Side chains at the interface of a minibinder and an S33 serine aminopeptidase

The target is a bacterial protein containing a serine aminopeptidase S33 domain. Its site combines a hydrophobic stretch of helix, glycine-containing loops and a cluster of arginines.

Target sequence: MENAGYDPFVRGRFPVGVRTIQALDKARGRLFPCEIWYPEAAQPETWPLILFSHHSGGHRRAATFLTTHLCSHGYVVAALDHSEVVAPELARKDGETAEQRAARADAWIASRVPDIHFLLNYLLESEAHLDPARIGLVGHSFGGWTVLEATAAEPRGGAVVALAPGGASNPRPGILQLKLTFAWGRDVPTLYLVAENDTPLPLSGMYELFERTPATKQMVVLRRADHLHFIDNVEQEHEKVRAILLTAELAKMAEEMRPIAELCSGEQAHLFVRGLTLCHMDAVLKGHQEAQRFLSGDIQGELAARGVDAFLHQP

The starting minibinder has 63 residues and meets the site with two helices: GEAEIRLEIRGLERLMAYAKMLIRQVRDDADDPEDRDTVHDVEFIAFTLDILENMSDMLQAML

Structure prediction before any mutation:
Amino acid sequence: MENAGYDPFVRGRFPVGVRTIQALDKARGRLFPCEIWYPEAAQPETWPLILFSHHSGGHRRAATFLTTHLCSHGYVVAALDHSEVVAPELARKDGETAEQRAARADAWIASRVPDIHFLLNYLLESEAHLDPARIGLVGHSFGGWTVLEATAAEPRGGAVVALAPGGASNPRPGILQLKLTFAWGRDVPTLYLVAENDTPLPLSGMYELFERTPATKQMVVLRRADHLHFIDNVEQEHEKVRAILLTAELAKMAEEMRPIAELCSGEQAHLFVRGLTLCHMDAVLKGHQEAQRFLSGDIQGELAARGVDAFLHQP
Amino acid sequence: GEAEIRLEIRGLERLMAYAKMLIRQVRDDADDPEDRDTVHDVEFIAFTLDILENMSDMLQAML
Repeated sequence: MENAGYDPFVRGRFPVGVRTIQALDKARGRLFPCEIWYPEAAQPETWPLILFSHHSGGHRRAATFLTTHLCSHGYVVAALDHSEVVAPELARKDGETAEQRAARADAWIASRVPDIHFLLNYLLESEAHLDPARIGLVGHSFGGWTVLEATAAEPRGGAVVALAPGGASNPRPGILQLKLTFAWGRDVPTLYLVAENDTPLPLSGMYELFERTPATKQMVVLRRADHLHFIDNVEQEHEKVRAILLTAELAKMAEEMRPIAELCSGEQAHLFVRGLTLCHMDAVLKGHQEAQRFLSGDIQGELAARGVDAFLHQP
Repeated sequence: GEAEIRLEIRGLERLMAYAKMLIRQVRDDADDPEDRDTVHDVEFIAFTLDILENMSDMLQAML
């Protein structure tokens, strides 16, 4: 009768296999490297599928702390390098005018949701043991925008996690202006995981997106975190960006980006992201009752018990 | 004013020049500049450079 209790923060019971495939999209002439994380089980099983969408300047392996964790709990997880990474016609060119740079950004934006449709179709056709009725989407930044926007046009997506997504009306100057339609027409349970001190995408914009989301939704805010707390190698990547900003007389922007020593650790952020993302997917895609109870209970207290300082945004 | 905007533009130009130099250094230091990790590092810096160029364009339009 004793149970171990539900703990979405600890690694799951499945060993994690990883492989890279090359997925050809003939319609667009694009060859996508795709990483697949798969549970290694003694018996054949049918697995729910989670697609991960990376940030601008990212790649399919940008968040392995998350993809391996989800996989260890009995999910097949897949991520491709998005079109702007792989398509020569979308590549940056020397000497671009402002008009050319804007046109390239538009083409990047236009490619993102078709990348999700393509990958999902490809995997469901080519990979054995996937359950087409249990599909989740998770994305960071531009990828967060991608999974939110894809939900309008991809009816197979059944659960969404948005990590510091783009699409609000108030990005910092120079950041690409993304727009969300939110024309979903159905209830797709959505979890927002966001950073209190997000430099390029301010917290007030995350509240805007949350309010506009036309579905069952929850938002948890990680205290003392910035935009890059959602990827691998948090400390190193954060300080690379900060070092660039500090070299210029634009010290105002550098002053708004706190040094990593004043922010929560990458380890704390990874606990926050992987535990809550898994919990949401378990609750929605598996109907897992303990996960549902966790999400309706004292999330802040559970996180605090694990050394993670966060709060729930309540509408 | 106009003088403050021009100062900010010069600061952006220096930062853009630094970012371009850093891209060159990352490639020059690599054993194989087509290596996946090197290409990824260059792309991350190039994305930052896009942001700086957009900011410069916005400021120049105010003059």

All structures and outcomes here come from computation, and no affinity has been measured. Substitutions always refer to the binder, and each variant is built on the best design so far.

Variant 1 is p.Leu15Ala, in the first helix. Its predicted affinity far exceeds that of the starting design. Leucine lies against target Ile244 and Ala248, while alanine keeps only Ala248. Binder Tyr18 now reaches target Ile244 and binder Phe44 reaches Glu237, although binder Met55 loses target Met253. The smaller side chain probably lets the helices settle more snugly. Ala15 is carried forward.

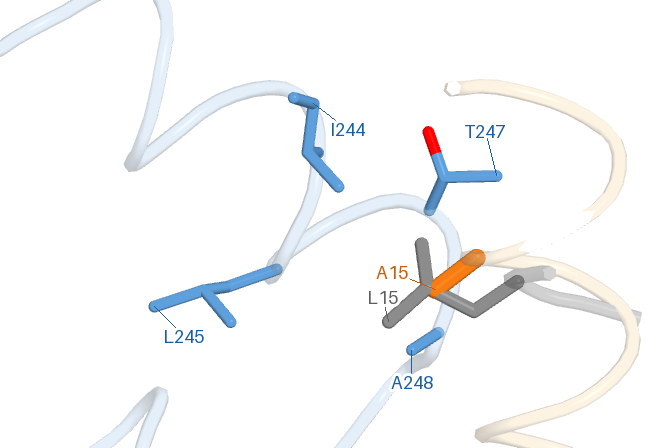
p.Leu15Ala beside target Ile244 and Ala248, with the old side chain gray, the new one orange and target residues blue. Throughout, dashed lines are the polar contacts of just the one model drawn; only those that persist from model to model count as bonds in the text.

Variant 2 is p.Phe47Ala, in the second helix. The short version: likely better binding. The ring rests on target Ser56, whereas alanine only grazes Ser56, Gly57 and Arg92. Binder Phe44 gains a backbone-to-backbone hydrogen bond with target Gly57, suggesting that removing bulk lets this loop approach. Ala47 is kept too.

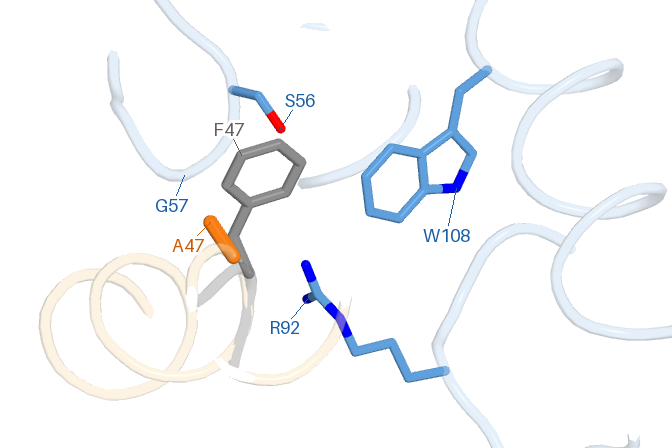
p.Phe47Ala with target Ser56, Gly57, Arg92 and Trp108.

Variant 3 combines p.Ala15Met and p.Phe44Asp. The predicted effect on binding is strongly negative. Beforehand, binder Ala15 touches target Ala248, and Phe44 lies against target Glu237, Lys240 and Val241. The variant cannot be placed reliably, so its contacts are unknown. Methionine may restore crowding, and aspartate would put a negative charge near Glu237, but the two effects cannot be separated.

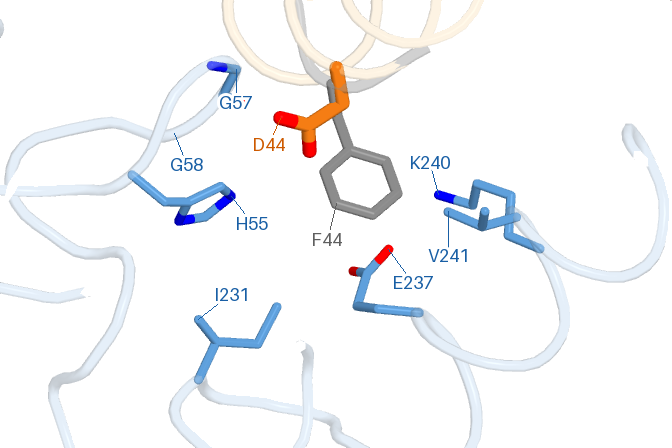
p.Phe44Asp laid onto the earlier design's pose, near target Gly57, Glu237, Lys240 and Val241.

Variant 4 pairs p.Phe44Tyr with p.Glu53Trp, both in the second helix. We'd expect weaker binding than with the best design so far. Tyrosine keeps the Gly57 bond and Glu237 contact but trades target Lys240 and Val241 for the loop around Gly57. Tryptophan leans on target Arg92 and Arg101 but cannot replace glutamate's salt bridge to Arg101, and binder Asn54 loses its hydrogen bond to that arginine. Those polar losses are a plausible cause.

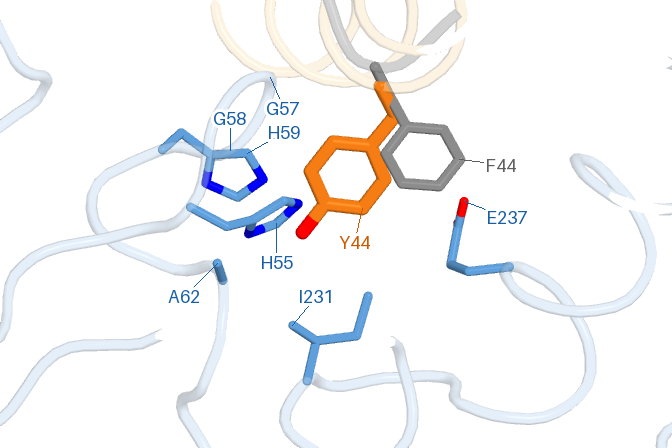
p.Phe44Tyr with target His55, Gly57, Gly58, His59 and Glu237.

Variant 5 carries p.Gly11Ser and p.Tyr18Met, in the first helix. Its computed affinity roughly equals that of the best design so far. Glycine hardly reaches the target, while serine meets its Ala248 and Leu250. Methionine retains tyrosine's contact with target Thr247 and swaps Ile244 for Ala243. Gains and losses may cancel, and neither substitution is kept.

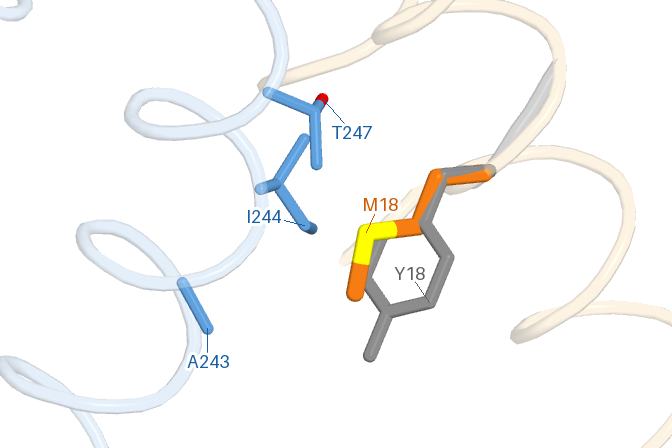
p.Tyr18Met with target Ala243, Ile244 and Thr247.

Variant 6 is p.Ala19Tyr, also in the first helix. In short, binding is likely much worse. Alanine sits against target Ile244, and tyrosine keeps that contact while adding a hydrogen bond to its backbone. However, binder Tyr18 and Leu22 both lose Ile244, and binder Glu53 loses its salt bridge to target Arg101. The ring seems to gain its bond by displacing its neighbours.

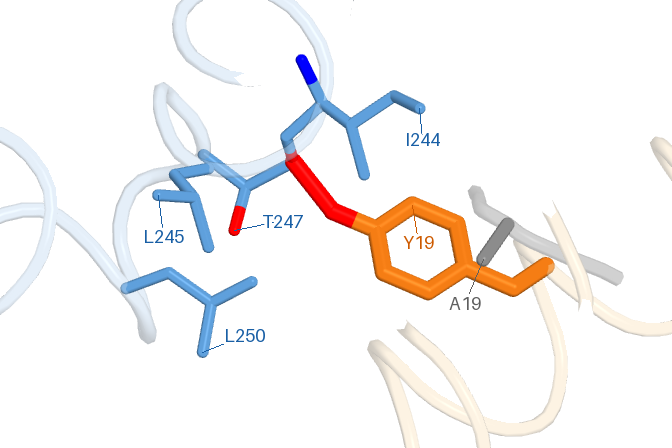
p.Ala19Tyr with target Ile244, Leu245, Thr247 and Leu250.

Variant 7 is p.Ala19Phe. Its modelled effect on binding is strongly negative. Like alanine, phenylalanine touches target Ile244, but binder Ala15 shifts from target Ala248 to Leu250, and binder Phe44 loses its Gly57 bond and Glu237 contact. Since both rings fare badly, size is the likelier problem than the hydroxyl. Ala19 stays.

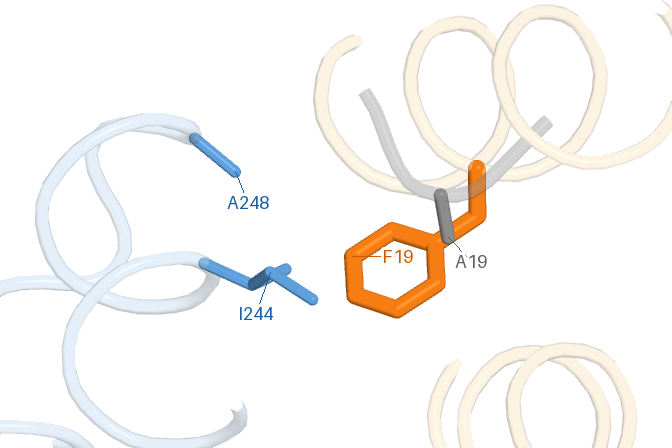
p.Ala19Phe with target Ile244 and Ala248.

Variant 8 is p.His40Glu, in the second helix. We'd expect binding on par with the best design so far. Both residues touch target His59, and histidine's hydrogen bond to target Asp81 gives way to a salt bridge with Arg61. Binder Phe44 also loses its Gly57 bond. This looks like an even trade, and His40 stays.

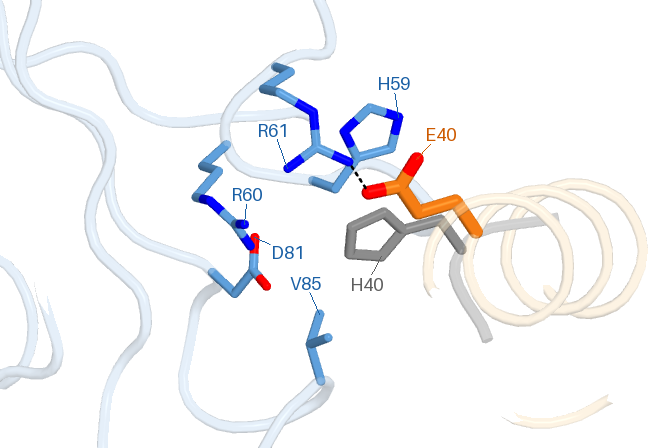
p.His40Glu with target His59, Arg60, Arg61 and Asp81.

Variant 9 combines p.Ile51Lys and p.Met58Thr, further along that helix. The predicted affinity about matches that of the best design so far. Lysine covers target Gly174 and Ile175 as isoleucine does, presumably using its hydrocarbon stem. Threonine gives up methionine's contact with target Pro173, which may therefore contribute little. Neither is adopted.

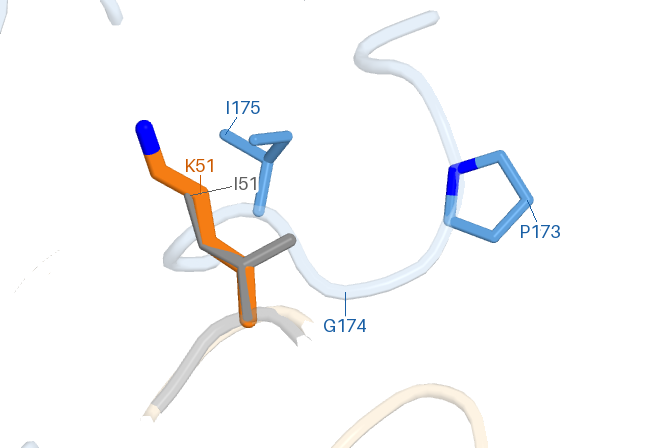
p.Ile51Lys with target Pro173, Gly174 and Ile175.

Variant 10 is p.Glu8Leu, early in the first helix. The short version: likely no change in binding. Glutamate and leucine both rest against target Leu250, so the more hydrophobic side chain apparently finds little extra to bury. Glu8 remains.

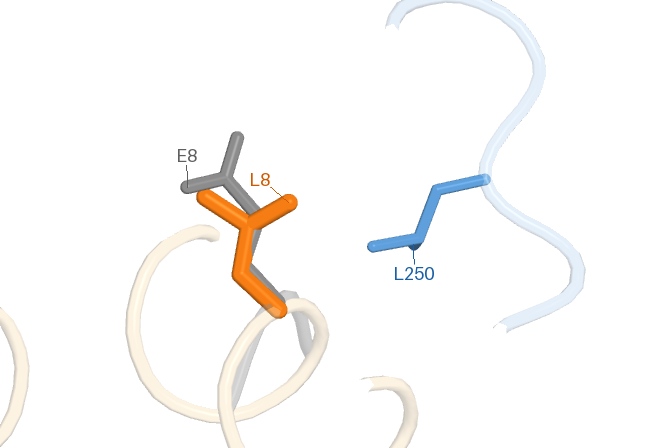
p.Glu8Leu with target Leu250.

Variant 11 is p.Phe44Tyr alone. Its computed effect on binding is neutral. Tyrosine preserves phenylalanine's bond to target Gly57 and its contacts with Glu237, Lys240 and Val241. An added hydrogen bond to the Glu237 backbone brings no evident benefit, so Phe44 stays. This points to p.Glu53Trp, alone or in combination, as the liability in variant 4.

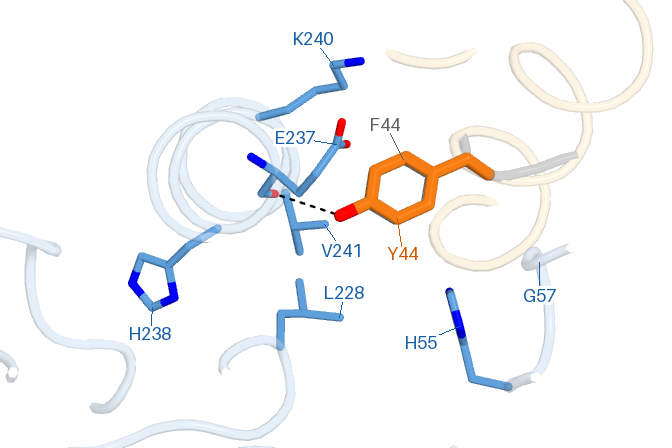
p.Phe44Tyr with target Gly57, Glu237, Lys240 and Val241.

Variant 12 pairs p.Glu43Asn with p.Met55His, in the second helix. We'd expect stronger binding than with the best design so far. Asparagine keeps the contact with target Gly57 but loses glutamate's salt bridge to Arg92. Histidine keeps target Pro173 but loses Met253, and binder Arg14 loses its salt bridge to target Glu249. These losses don't explain the gain, and neither substitution can be credited alone. Both are carried forward.

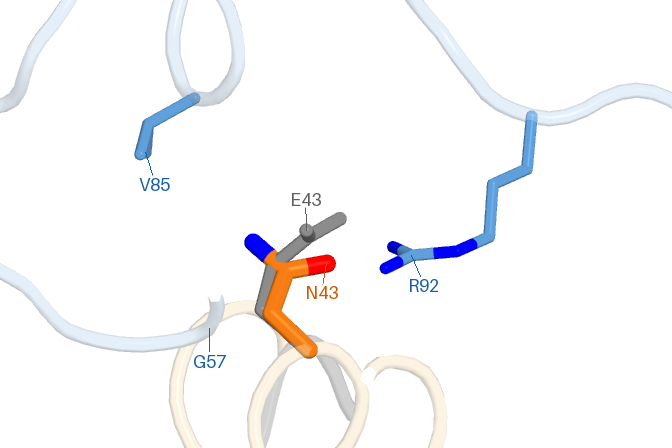
p.Glu43Asn with target Gly57, Val85 and Arg92.

Variant 13 carries p.Phe44Ile and p.Ala47Lys. Its predicted affinity falls far behind that of the best design so far. Phenylalanine bonds through its backbone to target Gly57 and contacts Leu228, Glu237, Lys240 and Val241, whereas isoleucine merely brushes Gly57 and Glu237. Lysine presses on target Ser56, which alanine only skims. Losing the ring and refilling position 47 could both hurt.

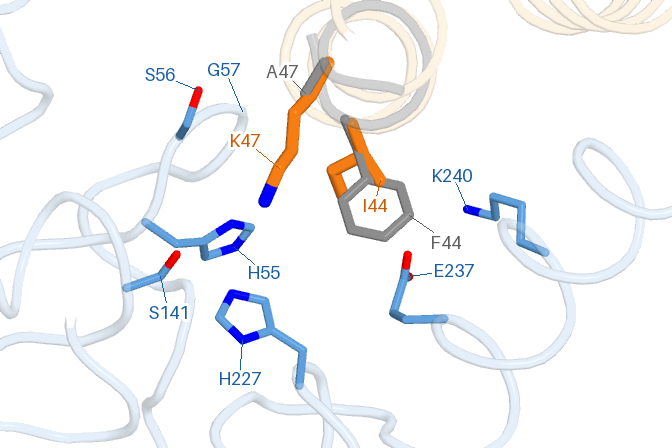
p.Phe44Ile and p.Ala47Lys with target Ser56, Gly57, Glu237 and Lys240.

Variant 14 combines p.Gly11Val and p.His55Leu. Put briefly, binding is likely worse. Valine sits on target Ala248 and Leu250, which glycine scarcely reaches, and leucine adds target Gly174 to histidine's Pro173 contact. Meanwhile binder Glu8, Arg14 and Ala15 lose their respective contacts with target Leu250, the Ala248 backbone and Ile244. Valine may nudge the first helix aside, though leucine could share the blame. Neither is kept.

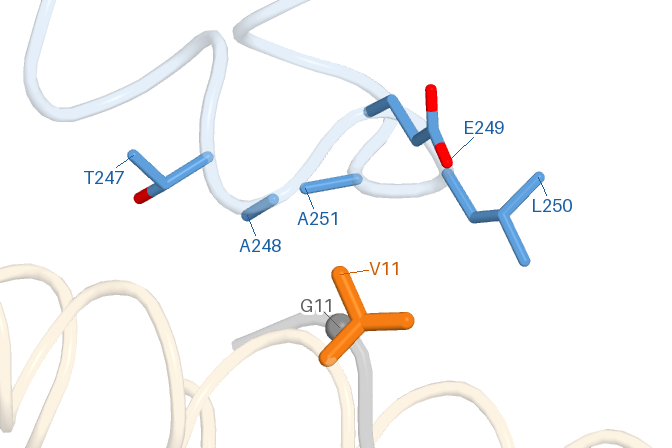
p.Gly11Val with target Thr247, Ala248, Glu249 and Leu250.

The best design overall is variant 12, carrying p.Leu15Ala, p.Glu43Asn, p.Phe47Ala and p.Met55His. Its interface is modelled with confidence, and it is predicted to bind far better than the start.

Final sequence: GEAEIRLEIRGLERAMAYAKMLIRQVRDDADDPEDRDTVHDVNFIAATLDILENHSDMLQAML

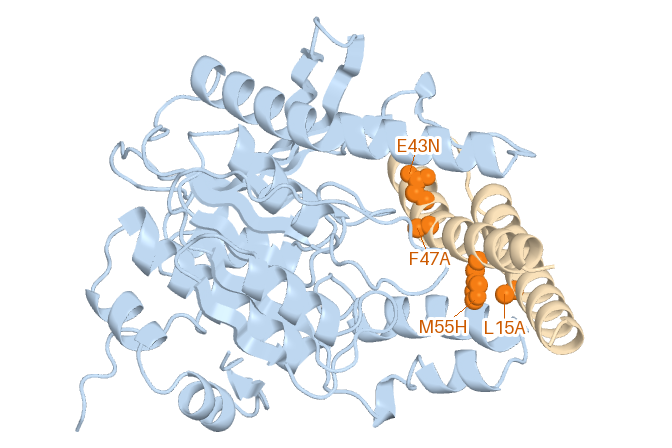
The final complex, with the target pale blue, the binder pale orange and side chains that differ from the start as orange spheres.

Against this target, the predictions favor small side chains where the binder approaches closely: alanine at 15 and 19 against target Ile244, and at 47 beside target Ser56. Binder Tyr18 and Leu22 supply the hydrophobic cover around Ile244. Position 44 suits an aromatic ring, Phe or Tyr, between target Gly57 and the helix bearing Val241. Binder Asp50, Glu53 and Asp57 pair with the target's arginines, supported by Asn54, while Asn43 and His55 are favored as a pair.

Binder positions 8, 40, 51 and 58 look more forgiving. The predictions argue against rings at 19 and, less directly because those substitutions come in pairs, against losing the ring at 44 or the negative charge at 53.